Side-chain changes in a minibinder against PC1_0597

The target was the UPF0213 protein PC1_0597 from Pectobacterium carotovorum subsp. carotovorum. The site lay along one of its strands, together with the surrounding helices and loops.

Target sequence: MTEHIEHPQWYLYILRTITGALYTGITTDVSRRLNQHQTGKGAKALRGKGELTLVFHCLAGDRSNALKLEYRIKQLSKNQKERLVQDQPQTLCISDTMY

The starting design was a 94-residue minibinder: DHVTEKGAEQTVFIDADESLRRVLRAVLRNLRRAVRRGKRRLIIDLDADGDTSRRRINRVFDRAERLIYRFLRERRPNLTVELAIELESLDKNQ

Computed backbone of the complex, before any changes:
Amino acid sequence: MTEHIEHPQWYLYILRTITGALYTGITTDVSRRLNQHQTGKGAKALRGKGELTLVFHCLAGDRSNALKLEYRIKQLSKNQKERLVQDQPQTLCISDTMY
Amino acid sequence: DHVTEKGAEQTVFIDADESLRRVLRAVLRNLRRAVRRGKRRLIIDLDADGDTSRRRINRVFDRAERLIYRFLRERRPNLTVELAIELESLDKNQ
């Protein structure tokens, strides 16, 4: 039996800063990644940005799909991203079952 | 690369826009360090510039992933490795 063959699930997420700027990223663990950003251990672009709010996340599947989704989402205008955040908070991304 | 440690977990941030050779060397170095220090979990975060092409990102990720799988298969350490990519998309000027 081939136990422990990892098929990590990827998530796409969107963060908002206190100035309202939006950042899109992918990760296998949204909570850990957010904590890394919040404590200054994540991306340099997010350091010193104050409180970060997770405003959207969804299951993105494997790495290839996650990269495609992230590319598509980051091409959206800010207004389109804000609408995404408002319109689809709980579709395929109700991953808070582990919330 | 920037390394942080918290208990049995080690996190390393590697600039994915460095040469592929340097990226892979950093990955291998940190795999070895994590095993040597008895870590149970290593998180490798590849940090790419927002302008980095998807082809470049995929190449770097695929090569790093292959190196990690080879290392884990050969050494069979008690170590879990996560490979992640962070891409920033800051909305400027609309």

The target strand at the site ran from Ala21 to Thr27. The site was rich in basic residues, including Arg32, Arg33, Lys41, Arg63, Lys74 and Lys81, and offered nonpolar surface at Trp10, Tyr23 and Leu67.

The binder met the target mainly through its fourth strand and second helix, with further contacts from the second and third strands. Each step changed the incumbent, meaning the best design up to that point, and every change was in the binder. All structures and outcomes here were computed by structure prediction, and none was measured in an experiment.

1. His2Tyr left the ranking about where it was. In the binder's first strand, His2 had only grazed the target's Lys44, whereas the tyrosine rested against the target's Lys41. Farther away, binder Glu88 gained contact with target Leu46, and binder Gln94 with target Ala21 and the backbone of Leu22. These additions brought no clear advantage, and the starting design remained the incumbent.

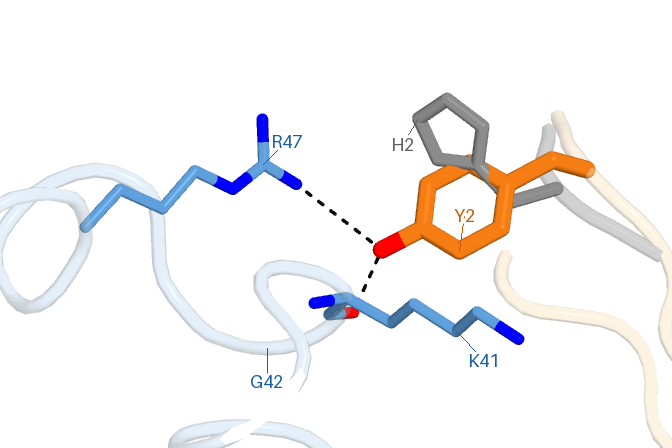
His2Tyr near target Lys41 and Gly42, with the old binder laid onto the new pose, the old side chain in gray, the new one in orange and target residues in blue. In every panel, a dashed line is a polar contact in that particular model; the text follows the consensus of the predictions, so the two can differ.

2. Ile57Ala + Asp62Ser was predicted to impair binding. In the binder's second helix, Ile57 had lain against the target's Leu67, and Asp62 had formed a salt bridge with the target's Arg63. The variant could not be placed reliably on the target, so its contacts were unknown. Trimming a hydrophobic side chain or removing a charge could each have loosened the helix's hold, but the step did not separate them. Both changes were dropped.

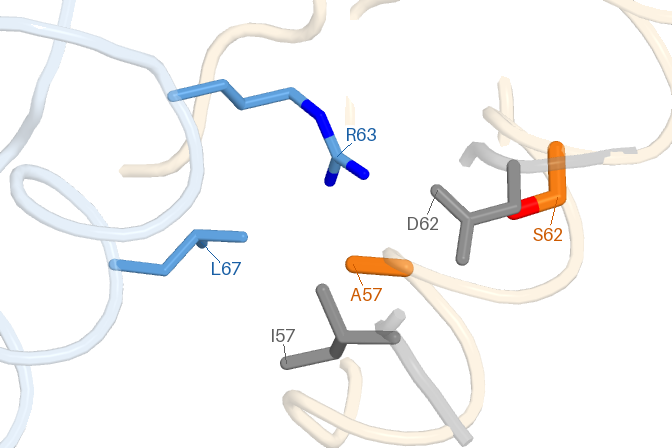
Ile57Ala + Asp62Ser, with target Arg63 and Leu67.

3. With Glu86Tyr, computed binding stayed about level. Glu86, in the binder's fourth strand, had made a salt bridge with the target's Arg33. The tyrosine spread over target Thr27, Arg33 and Gln36 and hydrogen-bonded to Arg32 and Gln36. Binder Asp45 also gained a salt bridge with that Arg32 and a hydrogen bond to Gln36. The new contacts may simply have offset the lost ion pair, and the change was not kept.

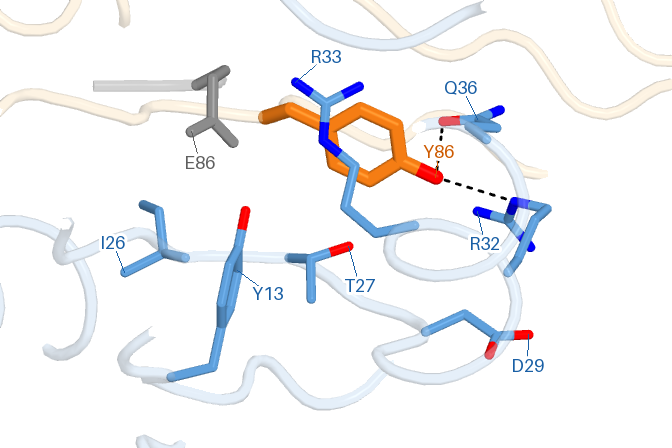
Glu86Tyr among target Thr27, Arg32, Arg33 and Gln36.

4. Asp47Glu made no appreciable difference to the ranking. From the binder's third strand, the aspartate had scarcely reached the target's Ala43 and Lys44. Glutamate, with the same charge and one more methylene, leaned on Ala43 and hydrogen-bonded to the backbone of Lys44, while binder Ile85 met target Ile26. The longer reach was tolerated without being rewarded, so Asp47 stayed.

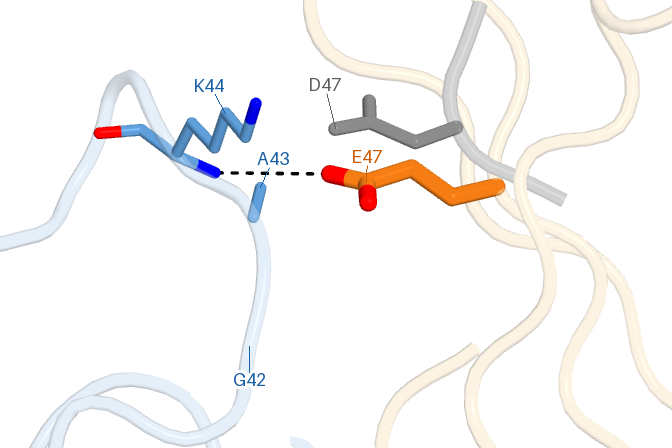
Asp47Glu beside target Gly42, Ala43 and Lys44.

5. Leu83Arg ranked lower than the incumbent. Leu83, in the binder's fourth strand, had made only marginal contact with the target's Trp10, and the prediction gave no dependable arrangement for the variant complex. So faint a contact did not explain the result. Side chains alternate between the faces of a strand, so the leucine may have supported the binder's own core, where a charge would be costly. The change was discarded.

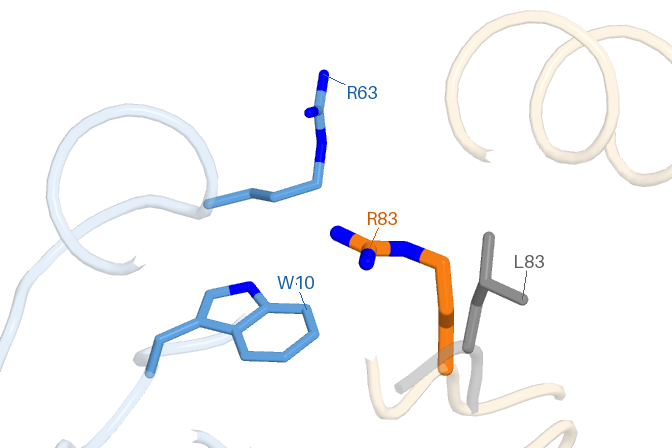
Leu83Arg, with the variant laid onto the earlier design's pose near target Trp10 and Arg63.

6. Glu82Gln was predicted to improve binding and was carried forward. In the binder's fourth strand, Glu82 had hydrogen-bonded to the target's Thr28 and paired with its Arg32. Glutamine gave up the salt bridge but kept the Thr28 bond, added one to target Glu6, and lay against Glu6 and Pro8. Its neutral amide can donate hydrogen bonds as well as accept them, which probably suited an acidic neighbour better than a carboxylate did. Meanwhile binder Glu86 took up a salt bridge with Arg32, and binder Glu88 settled against target Gly25 and Leu46.

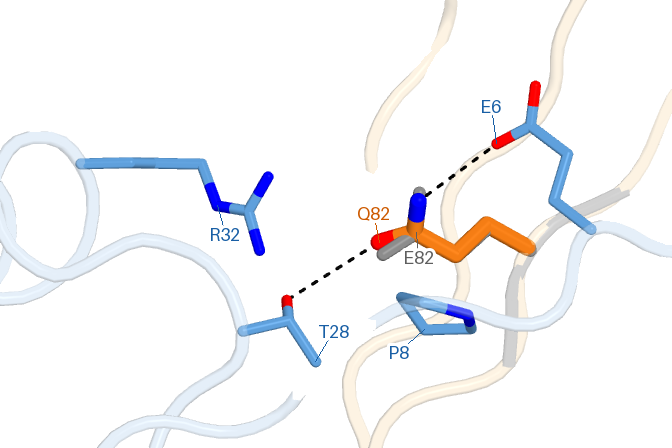
Glu82Gln with target Glu6, Pro8, Thr28 and Arg32, the old binder laid onto the new pose.

7. Phe61Met sent computed binding down and was not kept. At this position in the binder's second helix, both side chains touched the target's Trp10 and Arg63, so the local partners did not explain the fall. Elsewhere, binder Leu72 lost target Ile5 and binder Glu88 lost target Gly25, while binder Asn93 gained target Ser77. A flat, rigid ring may have fitted beside the arginine, or braced the helix, better than a flexible chain.

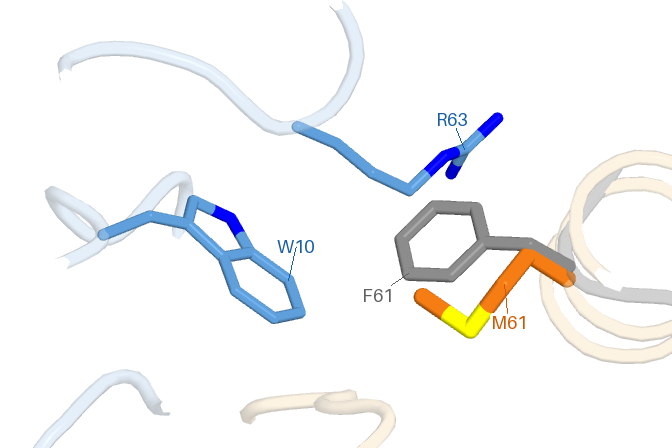
Phe61Met next to target Trp10 and Arg63.

8. Asp91Ala ranked higher and gave a new incumbent. Residue 91, in the loop after the binder's fourth strand, kept its main-chain hydrogen bond with the target's Leu22 and its contacts with Leu22 and Lys81, but lost a hydrogen bond to target Thr24. Binder Ser89 gained contact with target Lys74, and binder Ala84 parted from target Thr28. Stripping water from a carboxylate is expensive, and the Thr24 bond may not have repaid that cost where the backbones ran close together.

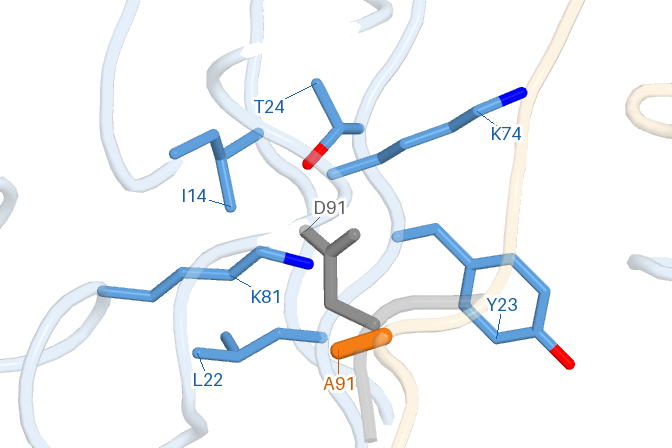
Asp91Ala with target Leu22, Thr24 and Lys81.

9. With Phe13Leu + Leu90Pro, computed binding went up, and both changes were kept. In the binder's second strand, Phe13 had touched the target's Gly42, whereas leucine lay against target Gln36 and Lys41. In the fourth strand, proline preserved Leu90's contact with target Tyr23. Binder Glu86 lost its salt bridge with target Arg33. Leu13 may have fitted its neighbours more snugly, or Pro90 may have stiffened the backbone in a useful shape, but neither was tested alone.

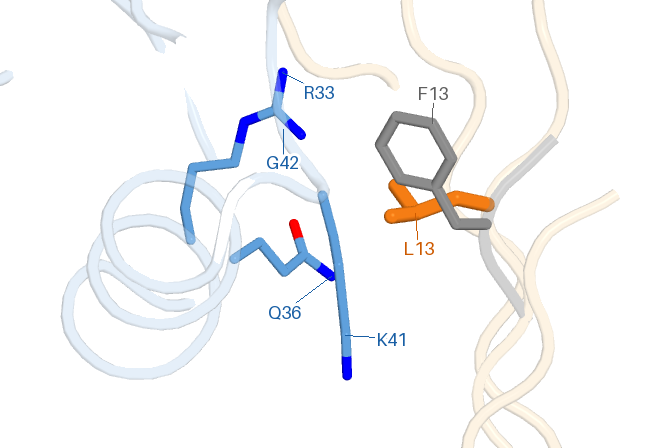
Phe13Leu near target Gln36, Lys41 and Gly42.

10. Asp47Trp + Lys92Leu ranked far lower, and the incumbent stood. By now the binder's Asp47 formed a salt bridge with the target's Arg33, which tryptophan exchanged for contact with target Gly42, Ala43 and Lys44. In the binder's last loop, Lys92 had rested on target Gln75, while leucine only brushed target Lys81. Binder Ile43, Glu88 and Ala91 also lost contact with target Arg32, Gly25 and Lys78, respectively. Replacing an acid with a bulky ring beside a basic patch was a plausible cause, though the loop change could have shared or carried the blame.

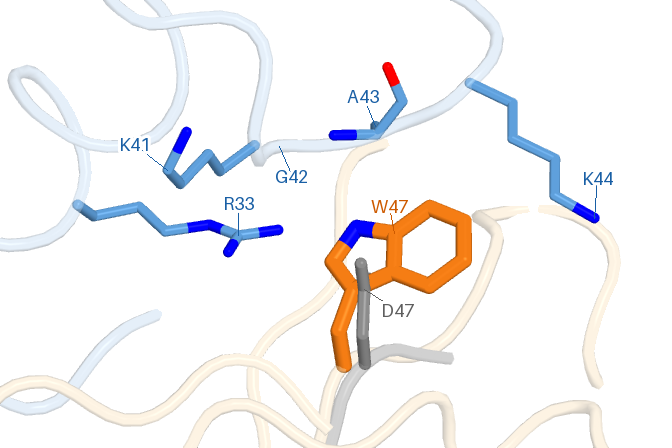
Asp47Trp with target Arg33, Gly42, Ala43 and Lys44.

11. Phe61Trp left predicted binding essentially unchanged and was not adopted. In this incumbent the binder's Phe61 touched only the target's Arg63, and the larger indole reached target Trp10 as well. Against that, binder Asp62 lost its salt bridge with Arg63, and binder Ile43 lost contact with target Arg32. The position apparently had room for a bigger ring, with gains and losses roughly cancelling.

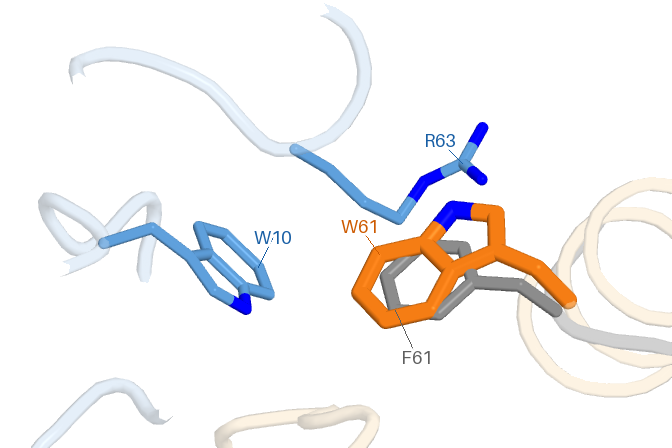
Phe61Trp beside target Trp10 and Arg63.

12. Phe61Tyr ranked about level with the incumbent. Tyrosine lay against the target's Arg63 as phenylalanine had, and its hydroxyl found no hydrogen-bond partner on the target. Binder Gln94 gained a bond to the backbone of target Leu22. Taken with the methionine and tryptophan variants, this suggested that an aromatic ring mattered more than which ring it was. Phe61 was retained.

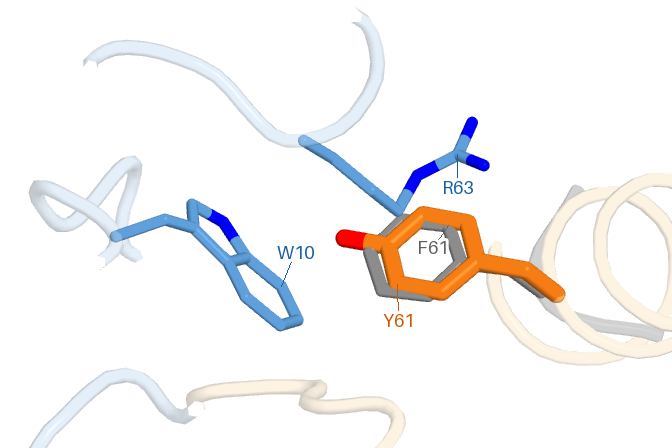
Phe61Tyr beside target Trp10 and Arg63.

13. Arg54Tyr + Asp62Glu had little net effect on computed binding. In the binder's second helix, Arg54 had touched the target's Leu67. Tyrosine kept that contact, added target Tyr71, and hydrogen-bonded to target Glu70 and Lys74, while Glu62 preserved the salt bridge with target Arg63. The backbone of binder Gly50 lost its bond to Lys74, so that lysine in effect swapped partners, and binder Gln94 again bonded to target Leu22. Neither change was carried forward.

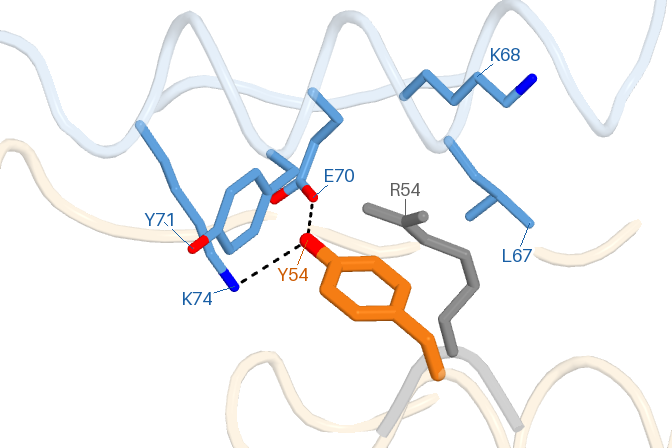
Arg54Tyr among target Leu67, Glu70, Tyr71 and Lys74.

14. After Ile57Val, the ranking was much the same. Valine, one carbon smaller, still reached the target's Leu67 from the binder's second helix. Binder Ala84 gained contact with target Trp10, and binder Gln94 bonded to the backbone of target Leu22. Either branched hydrophobic residue seemed sufficient here, and the incumbent kept its isoleucine.

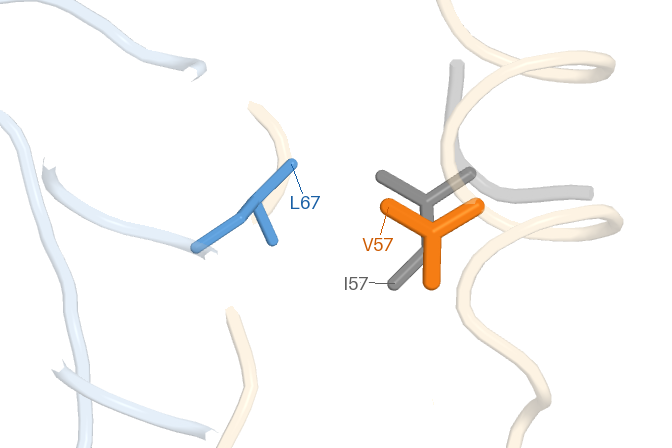
Ile57Val with target Leu67.

15. His2Tyr, now made on the current incumbent, was predicted to be roughly neutral. The binder's histidine already lay against the target's Lys41, and tyrosine did the same, while binder Ile43 lost contact with target Arg32. One ring seemed to serve as well as the other along the lysine's side chain, and His2 remained.

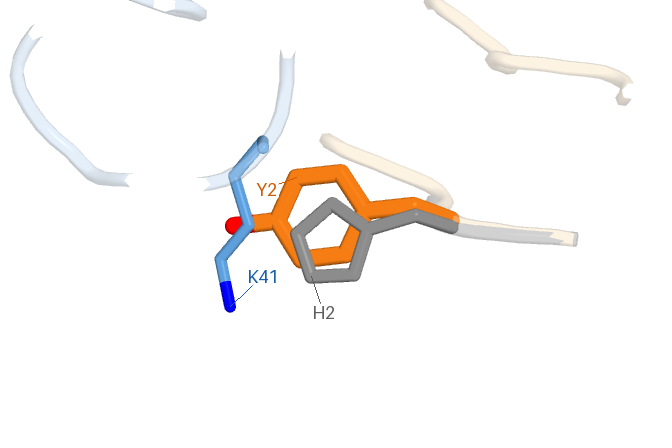
His2Tyr with target Lys41.

16. Ser89Met was predicted to impair binding and was dropped. In the binder's fourth strand, both residues made a main-chain hydrogen bond with the target's Thr24 and touched its Lys74, but only serine hydrogen-bonded to target Glu70. Binder Glu88 also lost target Gly25. A restored salt bridge from binder Glu86 to target Arg33, and the bond from binder Gln94 to target Leu22, did not compensate. A small hydroxyl probably suited this polar spot better than a long nonpolar chain.

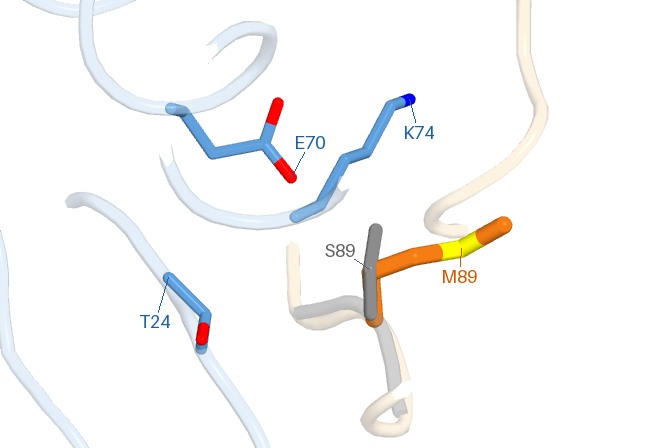
Ser89Met with target Thr24, Glu70 and Lys74.

17. Glu86Leu raised computed binding and was carried forward. The binder's glutamate had touched target Thr27 and Arg33, with a hydrogen bond to Thr27 and a salt bridge to Arg32. Leucine kept only the packing. Binder Gln82 gained a hydrogen bond to target Arg32, binder Ala84 met target Trp10, and binder Gln94 bonded to target Leu22, although binder Glu88 lost target Gly25. Leucine may have covered the nonpolar parts of the threonine and arginine without burying a charge. Tyrosine had brought no gain on the starting design, so shape or the intervening changes probably mattered too.

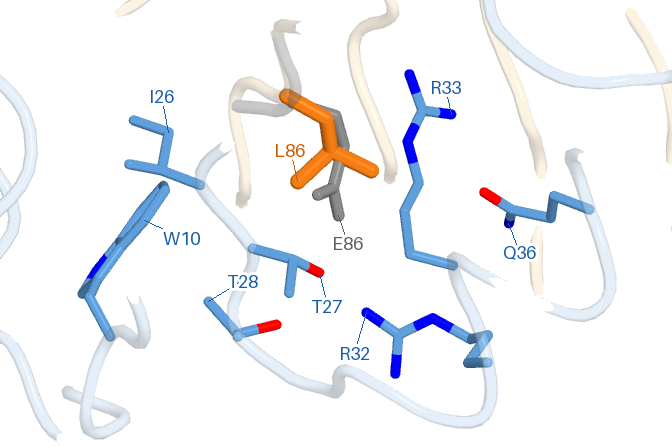
Glu86Leu among target Thr27, Arg32 and Arg33.

18. Phe61Tyr, repeated with Leu86 in place, ranked about the same as the incumbent. Either ring rested on the target's Arg63, and binder Glu88 regained contact with target Gly25. The hydroxyl again appeared to add nothing, and the change was not kept.

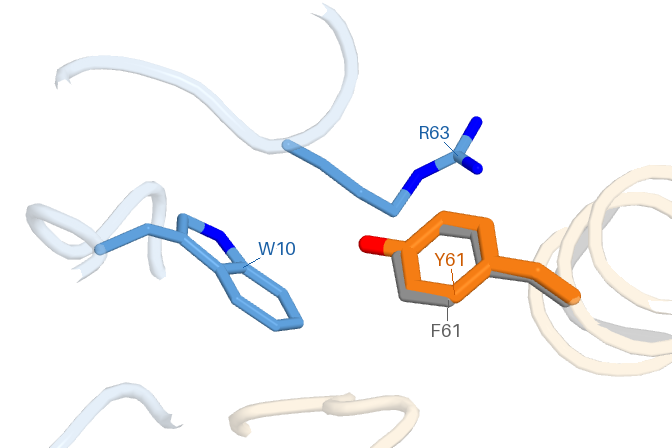
Phe61Tyr with target Trp10 and Arg63.

The best design overall came from step 17. It carried Phe13Leu + Glu82Gln + Glu86Leu + Leu90Pro + Asp91Ala, ranked far higher than the start, and had a confidently predicted interface.

Final sequence: DHVTEKGAEQTVLIDADESLRRVLRAVLRNLRRAVRRGKRRLIIDLDADGDTSRRRINRVFDRAERLIYRFLRERRPNLTVQLAILLESPAKNQ

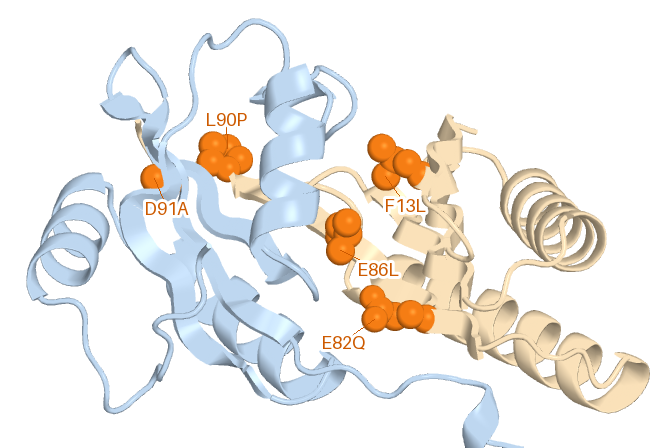
The whole final complex, with the target in pale blue, the binder in pale orange and side chains that differ from the start as orange spheres.

The predictions favored a binder whose fourth strand and following loop paired with the target's backbone, joining binder Leu87, Ser89 and Ala91 to target Ile26, Thr24 and Leu22, and binder Val81 to target His4 and Glu6. Along this stretch they preferred a neutral amide at 82, an aliphatic side chain at 86, a small hydroxyl at 89 and a small uncharged residue at 91. Leucine at 13 and proline at 90 were favored as a pair. Although the site was basic, acids were not the preferred choice at 82, 86 or 91. They remained at binder Asp15, Asp45, Asp47 and Glu88, in salt bridges with the target's patch of Arg32, Arg33 and Lys44.

On the binder's second helix, the predictions favored an aromatic ring at 61 against target Arg63, and accepted either acid at 62 and isoleucine or valine at 57 against target Leu67. They disfavored arginine at 83, methionine at 61 or 89, Ile57Ala + Asp62Ser and, most strongly, Asp47Trp + Lys92Leu. Larger side chains that reached more of the target did not by that alone improve predicted binding.